Mutational analysis of an antibody Fv directed at a ubiquitin-like domain-containing protein

The target was the ubiquitin-like domain-containing protein of Lachnoclostridium sp. An196, or possibly one domain of it.

Target sequence: MDEKMMQRTERGIEMILAEIDVPAMGSKYDVRLDENTPVAQILEELGSFLIPGKEEQNLWLCSYDYERILPFDRTLWQTGIGDGARLLLV

Starting Fv (heavy chain H: and light chain L:, each numbered sequentially): VH: QVQLVQSGAEVKKPGSSVKVSCKASGGTIYYIFISWVRQAPGQGLEWMGGIMLVIGLINYAQKFQGRVTITADESTSTAYMELSSLRSEDTAVYYCARLALLGFRGQVFDVWGQGTMVTVSS VL: QSVLTQPPSVSGAPGQRVTISCTGGNSNIGDGYSVHWYQQLPGAAPKLLIYGNDLRPSGVPDRFSGSQSGTSASLAITGLQADDEADYYCQSTDSADLRAFFGGGTQLTVL

Folding the sequences together gives this model.
Amino acid sequence: MDEKMMQRTERGIEMILAEIDVPAMGSKYDVRLDENTPVAQILEELGSFLIPGKEEQNLWLCSYDYERILPFDRTLWQTGIGDGARLLLV
Amino acid sequence: QVQLVQSGAEVKKPGSSVKVSCKASGGTIYYIFISWVRQAPGQGLEWMGGIMLVIGLINYAQKFQGRVTITADESTSTAYMELSSLRSEDTAVYYCARLALLGFRGQVFDVWGQGTMVTVSS
Amino acid sequence: QSVLTQPPSVSGAPGQRVTISCTGGNSNIGDGYSVHWYQQLPGAAPKLLIYGNDLRPSGVPDRFSGSQSGTSASLAITGLQADDEADYYCQSTDSADLRAFFGGGTQLTVL
């Protein structure tokens, strides 16, 4: 397993605060995320919470800072997303 | 209901450049990934690169790195592909297409422009 | 490095079943990347036919089906019709970089 997971185990579960831009709602939200949660699960939870009634399987989570779409099968930690991240949900 | 409409056919000389436009109607290009795909006569589809303007993502196929420039203008809802140092083998139909996500397994080109024929002849 | 290989042509009679193969490798289809299929009628832009190996978008008849096993994918067309005469392309995408890879295309002739 990766070294960041080992370091986290010594310090406990790490939550991050991310700013999520949601153009469909015309707003940005400060969201606390468990960095060990896979992006696919984050998309399901954010979609149902932030965009009720929309089909969640058609959403991407993107990083403004890295200029990348976050791979669905990775955790936020594995993608390098940390505290203060600026994310886009589209 | 996004539709992609491309600029008209062009005839170019070797060594020159061509810039093809792709206008999105019924929506904006700001939040979508627009790719460019070309097809030489009688040949298959060849991905050239793409752009997602909102996050500043631009990718180029290795084959075209250094000769292709992909840009977009949110105010006109138009993406552009410029190919420089044209050669006869660049004669092709150039398509723009939206890469969309249809579930976690479907990163697909679901909307295509009509194509732009670029002919390079001396 | 991702080369997707398709037969250059296939043929079948009206009403029959044909299949078109798409063979990749361990770094694409074999590494879990889905295969998508496009139909290109003469003089037209490609049209999405099958996505995610075996899913049909709305409006595509169920006589078109897809499958994947190992490093290969397959498109099956049953009840072959004259209007199915077209070129067919498989495609895969590197999800991290959004790079697309197309197969070389297969020309389907009916009759």
């Amino acid at each position: 397993m990766d070294e960041k997971m080992m370091q986290r185990t010594e310090r406990g579960i790490e939550m991050i605060l991310a700013e999520i831009d949601v153009p469909a709602m015309g707003s940005k939200y400060d969201v606390r995320l468990d960095e060990n949660t896979p992006v696919a699960q984050i998309l399901e939870e954010l979609g149902s919470f932030l965009i009720p009634g929309k089909e969640e399987q058609n959403l991407w989570l993107c990083s403004y800072d890295y200029e990348r779409i976050l791979p669905f099968d990775r955790t936020l930690w594995q993608t390098g997303i940390g505290d203060g991240a600026r994310l886009l949900l589209v | 209901q996004v539709q992609l409409v491309q600029s008209g056919a062009e005839v170019k000389k070797p060594g020159s450049s061509v810039k093809v436009s792709c206008k999105a109607s019924g929506g904006t290009i700001y939040y979508i990934f627009i790719s460019w795909v070309r097809q030489a006569p009688g040949q298959g589809l060849e991905w050239m690169g793409g752009i997602m303007l909102v996050i500043g993502l631009i990718n180029y196929a290795q084959k075209f790195q250094g000769r292709v420039t992909i840009t977009a203008d949110e105010s006109t809802s138009t993406a552009y592909m410029e190919l420089s140092s044209l050669r006869s083998e660049d004669t092709a139909v150039y398509y723009c297409a939206r890469l969309a996500l249809l579930g976690f397994r479907g990163q697909v080109f679901d909307v295509w422009g009509q194509g732009t024929m670029v002919t390079v002849s001396s | 490095q991702s080369v997707l290989t398709q037969p250059p042509s296939v043929s079948g009679a009206p009403g029959q079943r044909v299949t078109i193969s798409c063979t990749g490798g361990n770094s694409n289809i074999g590494d879990g990347y889905s295969v998508h299929w496009y139909q290109q009628l003469p003089g037209a832009a490609p049209k999405l036919l099958i996505y995610g190996n075996d899913l049909r978008p709305s409006g595509v008849p169920d006589r078109f089906s897809g499958s994947q096993s190992g490093t290969s994918a397959s498109l099956a067309i049953t009840g072959l019709q004259a209007d199915d005469e077209a070129d067919y392309y498989c495609q895969s995408t590197d999800s991290a970089d959004l790079r697309a890879f197309f197969g070389g295309g297969t020309q389907l002739t009916v009759l």

All structures and binding outcomes below are computed predictions, with no experimental measurements behind them.

Binding was first assessed for H:Phe33Lys/H:Met52Lys/H:Leu57Arg; the variant was predicted to bind far less strongly than the baseline, here the starting Fv. H:Phe33 in CDR-H1 had rested on target Trp60, and H:Met52 in CDR-H2 on target Trp60, Cys62 and Ile69, while H:Leu57 only grazed Glu67 and Arg68 (unprefixed residues are the target's). The variant could not be placed reliably on the target. Bringing two lysines onto a hydrophobic strand surface was a plausible cause, although no mutation was isolated.

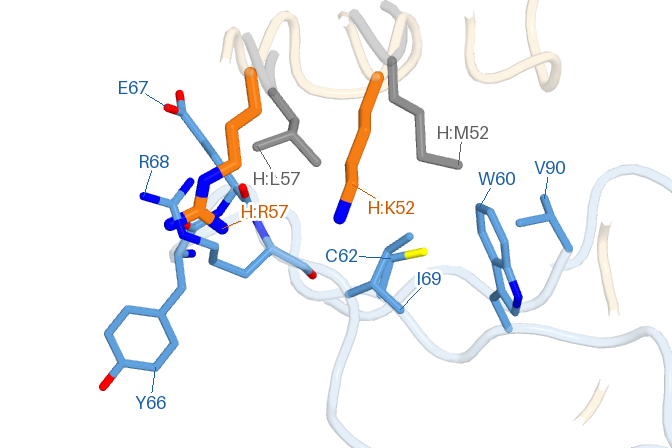
H:Met52Lys and H:Leu57Arg laid onto the earlier pose near Trp60, Cys62, Arg68 and Ile69, with old side chains gray, new ones orange and target residues blue. Each close-up shows one of several predicted models, with close polar atoms joined by dashes; the discussion ignores those that don't recur across predictions.

The binder bearing H:Ile55His/H:Gly56Tyr/H:Leu102Tyr was predicted to hold the target far worse than the baseline. H:Ile55 in CDR-H2 had nestled among Cys62, Tyr64, Glu67 and Arg68, whereas H:Gly56 merely brushed Glu67 and H:Leu102 in CDR-H3 brushed Asn58. No dependable binding mode emerged. The change to the well-embedded isoleucine was the likeliest cause, but either bulky tyrosine could have contributed.

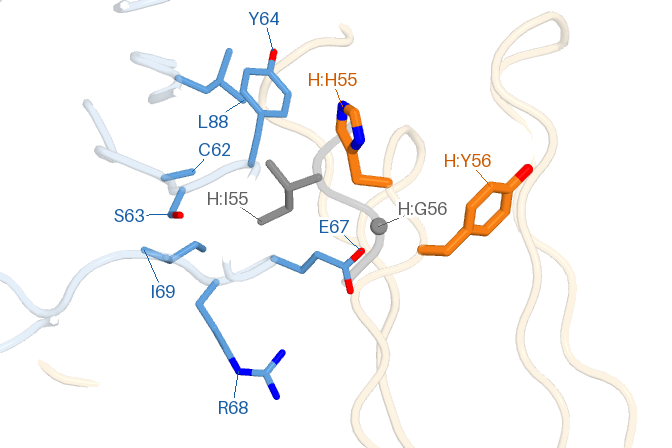
H:Ile55His and H:Gly56Tyr laid onto the earlier pose beside Cys62, Tyr64, Glu67 and Arg68.

Variant H:Met52Val/H:Gly56Tyr/L:Ala96Glu was computed to be strongly affinity-lowering. Its position on the target was uncertain. Valine is shorter than methionine and may have failed to span Trp60, Cys62 and Ile69. However, the tyrosine near Glu67 was present again, and a charge had been added at L:Ala96, a CDR-L3 residue with no consistent target contact, so the effects could not be separated.

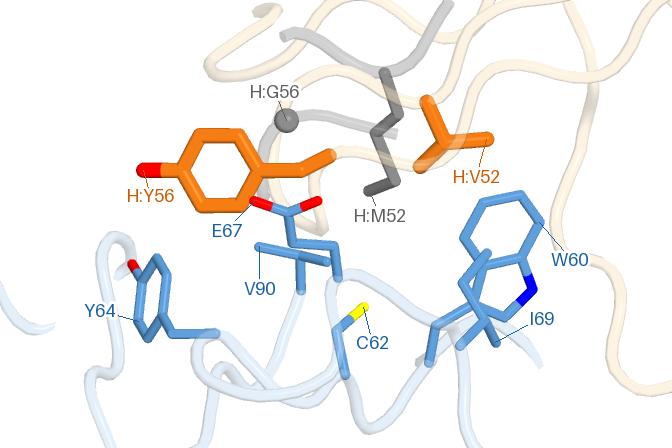
H:Met52Val and H:Gly56Tyr laid onto the earlier pose near Trp60, Cys62, Glu67 and Ile69.

Binding was next assessed for H:Ile55Arg; the variant was predicted to bind far less strongly than the baseline. This mutation alone left the complex without a trustworthy model. Although Glu67 offered a possible charge partner, the isoleucine had also touched Cys62, Tyr64 and the positively charged Arg68. The site therefore appeared to need a compact nonpolar side chain rather than a long cationic one.

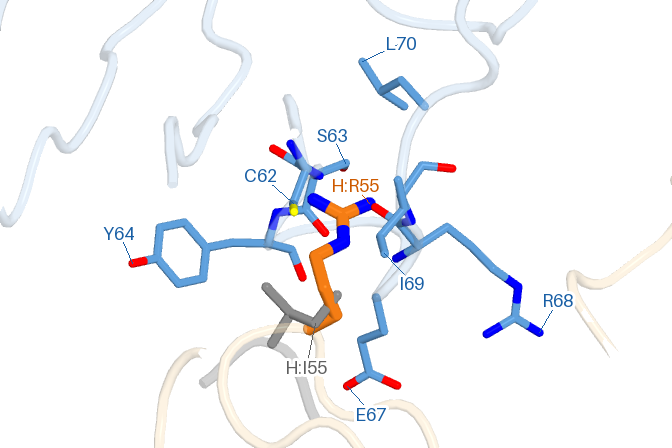
H:Ile55Arg laid onto the earlier pose among Cys62, Tyr64, Glu67, Arg68 and Ile69.

The binder bearing H:Tyr31Leu was expected to adhere far worse than the baseline. The CDR-H1 tyrosine had lain against Pro23 and Val90, and with leucine no convincing arrangement was found. Aromatic rings stack favorably on proline, and the result suggested that hydrophobicity alone could not replace the shape and reach of tyrosine. The starting Fv remained the baseline.

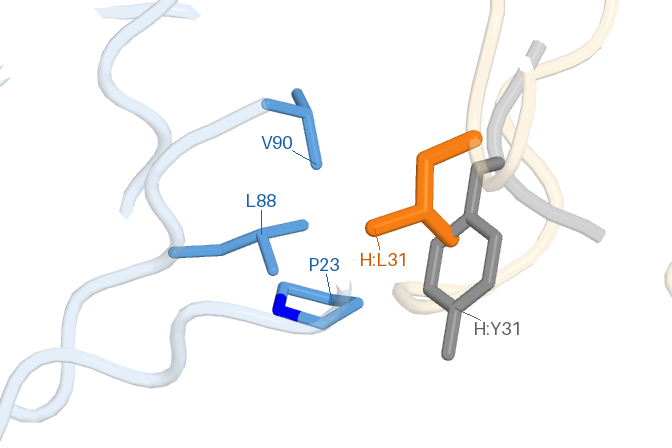
H:Tyr31Leu with target Pro23, Leu88 and Val90.

Variant H:Ile32Leu/H:Phe104Met was computed to be affinity-enhancing. In CDR-H3, H:Phe104 had contacted Ala40 and Phe72; methionine kept Ala40 and exchanged Phe72 for Leu43, another helix residue. Phe72 was taken up by H:Gln107 and L:Ser95, and H:Phe33 gained Ile69, while H:Val54 lost Tyr64. The flexible methionine may have fitted the helix better and freed Phe72 for other partners. Neither residue at H:32 touched the target consistently, but an indirect contribution was possible. Both mutations entered the baseline.

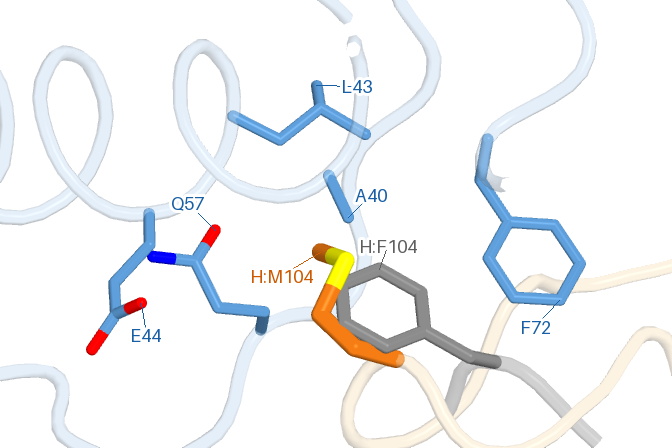
H:Phe104Met with target Ala40, Leu43 and Phe72.

Binding was assessed for H:Leu99Asp/H:Met104His; the variant was predicted to bind far less strongly than the new baseline. H:Leu99 in CDR-H3 had leaned on Trp60, and H:Met104 on Ala40 and Leu43. The variant had no well-defined placement. Both mutations put polar groups against nonpolar surface, where the cost of shedding water would probably go unrepaid, and either could have been responsible.

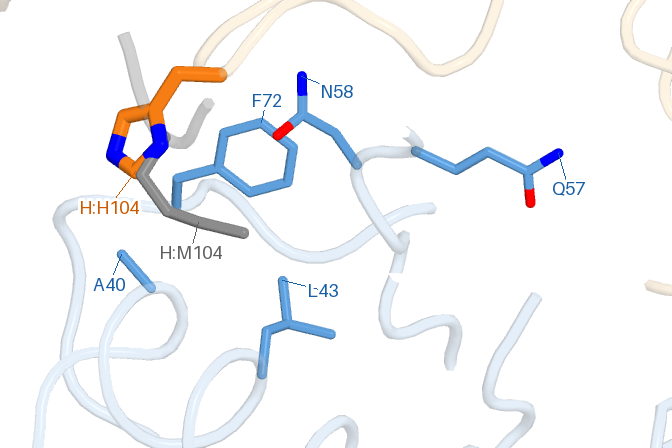
H:Met104His with target Ala40, Leu43 and Phe72.

The binder bearing H:Leu102Thr/L:Tyr33Glu was predicted to hold the target worse than the baseline. A glancing contact of H:Leu102 with Asn58 gave way to an equally faint one between threonine and Gln57, and H:Met104 lost Leu43. Position L:33, in CDR-L1, had no persistent target contact before or after. A shift of CDR-H3, or a negative charge poorly suited to this acidic target, might have mattered, but the contacts did not settle the cause.

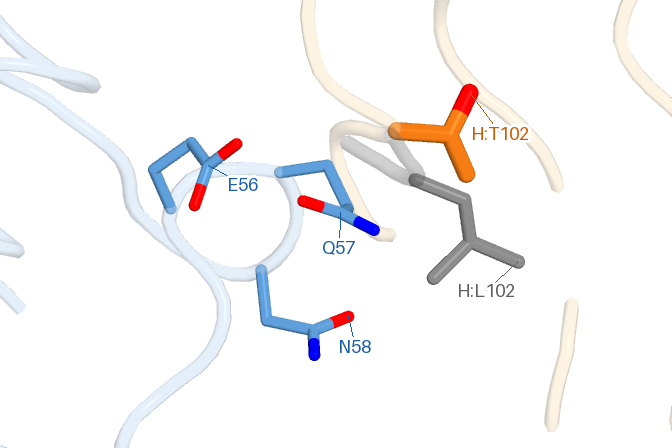
H:Leu102Thr beside target Glu56, Gln57 and Asn58.

Variant H:Gly56Arg was computed to be affinity-enhancing. Glycine had scarcely reached Glu67, whereas arginine lay along it and formed a salt bridge, with no contacts lost elsewhere. The gain most likely came from this charge pairing. Arginine had fared very differently one position earlier, where it displaced a closely fitted isoleucine; here it added a side chain where there had been none. The mutation was carried into the baseline.

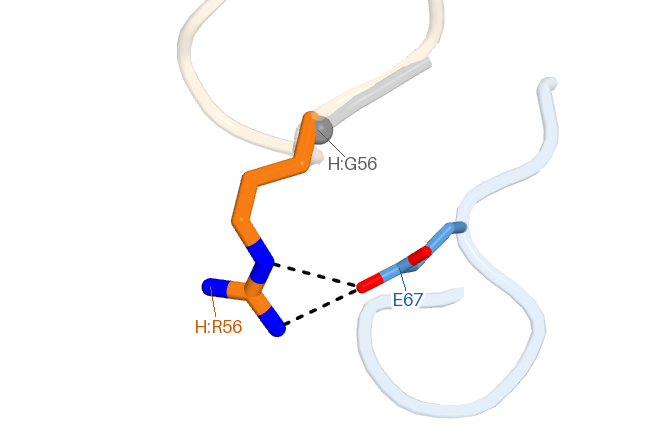
H:Gly56Arg with target Glu67.

Binding was assessed for H:Leu101Tyr; the variant was predicted to bind far less strongly than the baseline. The CDR-H3 leucine had contacted Trp60 and Phe72. Tyrosine kept both, added Leu43 and Leu59, and made a backbone hydrogen bond to Asn58, while L:Tyr33 gained a hydrogen bond to Asp73. However, H:Met104 lost Leu43 and H:Gln107 lost Phe72. The larger ring may have crowded out its neighbors, and its added contacts evidently did not amount to a better fit.

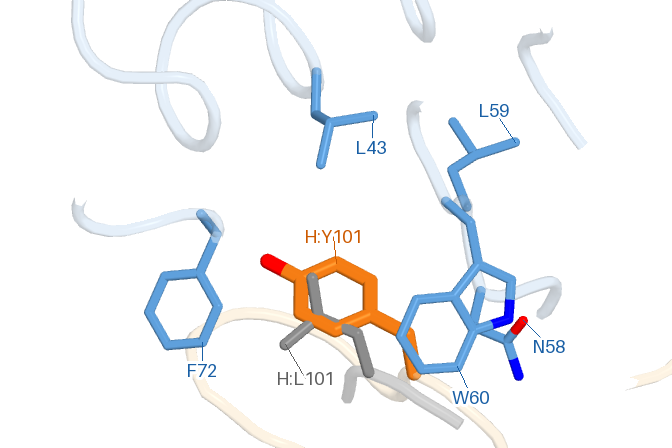
H:Leu101Tyr among target Leu43, Asn58, Leu59, Trp60 and Phe72.

The binder bearing H:Leu57Val/H:Gly103Asp/H:Gly106Asn was expected to adhere far worse than the baseline. H:Leu57 had by then come to rest on Ile69, H:Gly103 skimmed target Gln57, and H:Gly106 had no lasting target contact. The variant could not be positioned with confidence. Valine may have been too short to reach Ile69, or replacing a glycine may have strained CDR-H3, but the individual effects were unresolved.

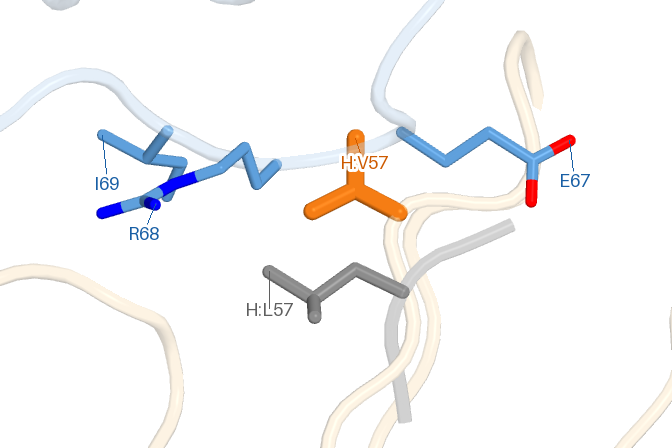
H:Leu57Val with target Glu67, Arg68 and Ile69.

Variant H:Ile55Gln was computed to be strongly affinity-lowering. No reliable complex was obtained once the isoleucine among Cys62, Tyr64, Glu67 and Arg68 was replaced. Because glutamine is neutral, the earlier result with arginine could not readily be put down to charge alone. Loss of a branched hydrophobic side chain was an explanation consistent with histidine, arginine and glutamine alike.

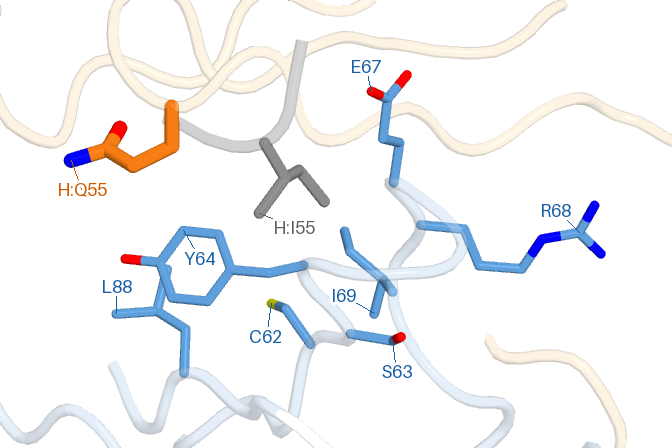
H:Ile55Gln among target Cys62, Tyr64, Glu67, Arg68 and Ile69.

Binding was assessed for H:Tyr31Trp; the variant was predicted to bind far less strongly than the baseline. Tryptophan touched Pro23 and Val90 just as tyrosine had, so the contacts did not explain the loss. Taken with the leucine variant, the result suggested that the site was sensitive to the particular size and shape of tyrosine, or perhaps its hydroxyl, and that aromaticity was not enough.

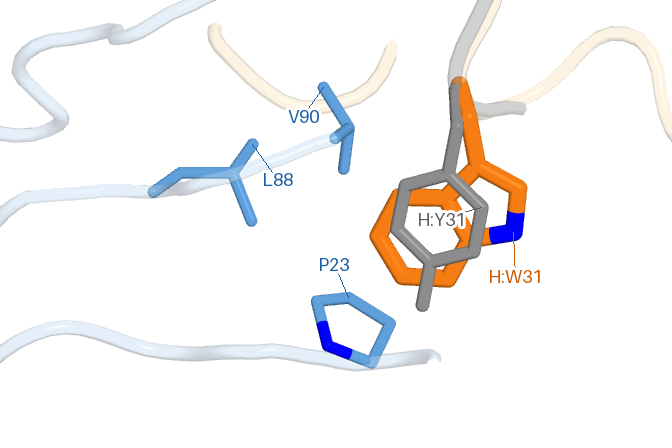
H:Tyr31Trp with target Pro23, Leu88 and Val90.

The binder bearing H:Leu99Ile/H:Leu101Gly was predicted to hold the target far worse than the baseline. Isoleucine preserved the Trp60 contact at H:99, but glycine at H:101 gave up the packing against Trp60 and Phe72 and only skirted target residues Gln57 to Trp60. H:Gln107 and L:Ser95 both lost Phe72, and L:Ser95 also lost its hydrogen bond to Asp73. A gap left by the missing leucine probably loosened this region, although an effect of the isoleucine could not be excluded.

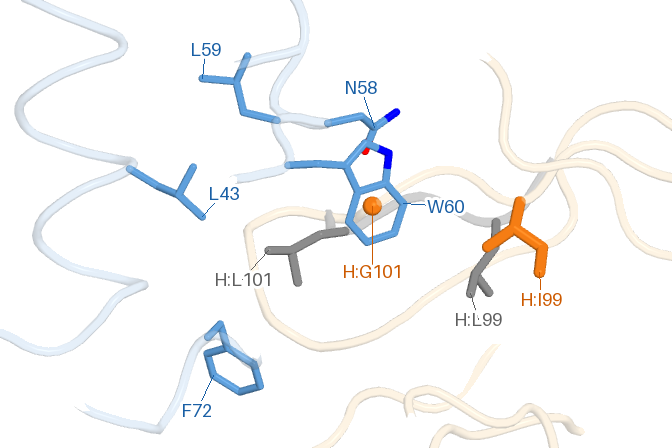
H:Leu99Ile and H:Leu101Gly near target Asn58, Leu59, Trp60 and Phe72.

Variant H:Leu57Gln/H:Gly103Asp/L:Asp97Thr was computed to be affinity-enhancing. H:Gln57 traded the leucine's packing on Ile69 for a hydrogen bond to that residue's backbone and a contact with Arg68. H:Asp103 formed a main-chain hydrogen bond with the backbone of target Gln57, which glycine had only skimmed. Position L:97 stayed out of regular contact. H:Ile55 gained Ile69 and L:Ser95 gained Pro71, while L:Leu98 lost Trp60. The new hydrogen bonds plausibly helped, but no mutation could be credited alone; H:Gly103Asp had also appeared in a much poorer variant, so its value remained uncertain. All three entered the baseline.

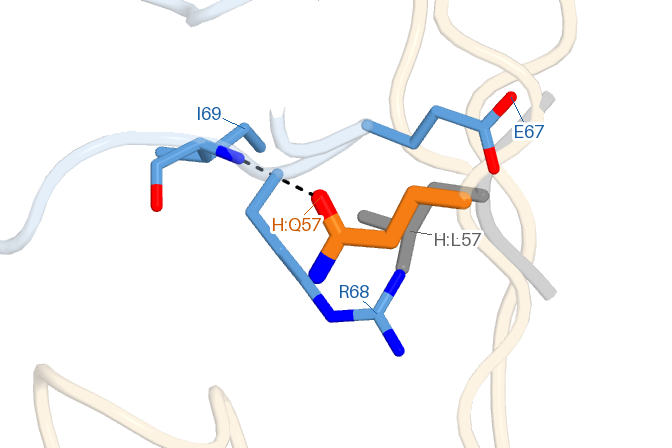
H:Leu57Gln with target Glu67, Arg68 and Ile69.

Binding was assessed for H:Tyr30Lys/H:Leu101Asn/H:Met104Pro; the variant was predicted to bind less strongly than the baseline. Position H:30 made no stable contact either way. H:Asn101 kept Trp60, lost Phe72 and exchanged a hydrogen bond with Asn58 for one to the Leu59 backbone, while H:Pro104 left Ala40 and Leu43 for Phe72. H:Phe33 and H:Met52 gained Trp60, and H:Gln57 gained Glu67. However, the H:Arg56 salt bridge, the H:Asp103 hydrogen bond and the H:Leu102 contact with Asn58 disappeared. A reshaped CDR-H3 may have shifted the whole Fv, and the variant was not retained.

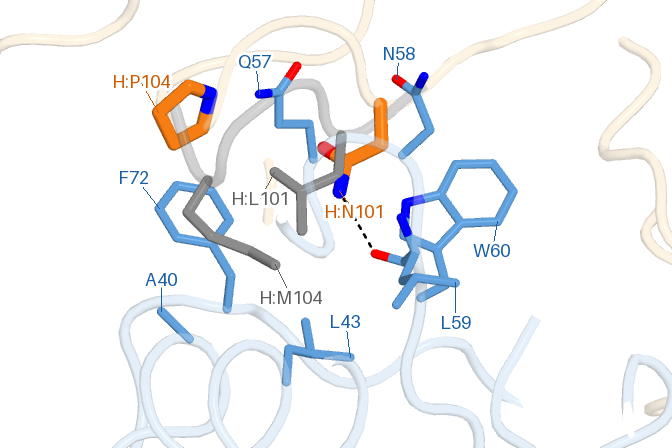
H:Leu101Asn and H:Met104Pro near target Ala40, Leu43, Leu59, Trp60 and Phe72.

The best design overall carried H:Ile32Leu/H:Gly56Arg/H:Leu57Gln/H:Gly103Asp/H:Phe104Met/L:Asp97Thr. It was predicted to bind far better than the starting Fv, with a confidently modelled interface.

Final sequence: VH: QVQLVQSGAEVKKPGSSVKVSCKASGGTIYYLFISWVRQAPGQGLEWMGGIMLVIRQINYAQKFQGRVTITADESTSTAYMELSSLRSEDTAVYYCARLALLDMRGQVFDVWGQGTMVTVSS VL: QSVLTQPPSVSGAPGQRVTISCTGGNSNIGDGYSVHWYQQLPGAAPKLLIYGNDLRPSGVPDRFSGSQSGTSASLAITGLQADDEADYYCQSTDSATLRAFFGGGTQLTVL

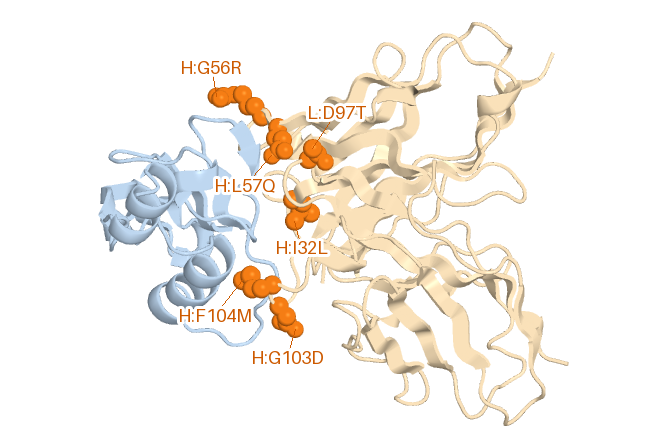
The whole final complex, with the target pale blue, the binder pale orange and the side chains that differ from the start as orange spheres.

Overall, the predictions favored a closely fitted hydrophobic center with polar contacts around it. The clearest preferences, each supported by single mutations, were tyrosine at H:31 against Pro23 and Val90, isoleucine at H:55 among Cys62, Tyr64 and Glu67 to Ile69, leucine at H:101 against Trp60 and Phe72, and arginine at H:56 paired with Glu67. Combined mutations more tentatively supported nonpolar side chains at H:33 and H:52 over Ile69, at H:99 on Trp60 and at H:104, where methionine reached Ala40 and Leu43. The best design also had glutamine at H:57 bonded to the Ile69 backbone, main-chain hydrogen bonds from CDR-H3 to target Gln57 and Asn58, and L:Tyr33 and L:Ser95 bonded to Asp73. The predictions disfavored charged or polar replacements in the hydrophobic center and changes of size at H:31 or H:101, even when these preserved or added contacts.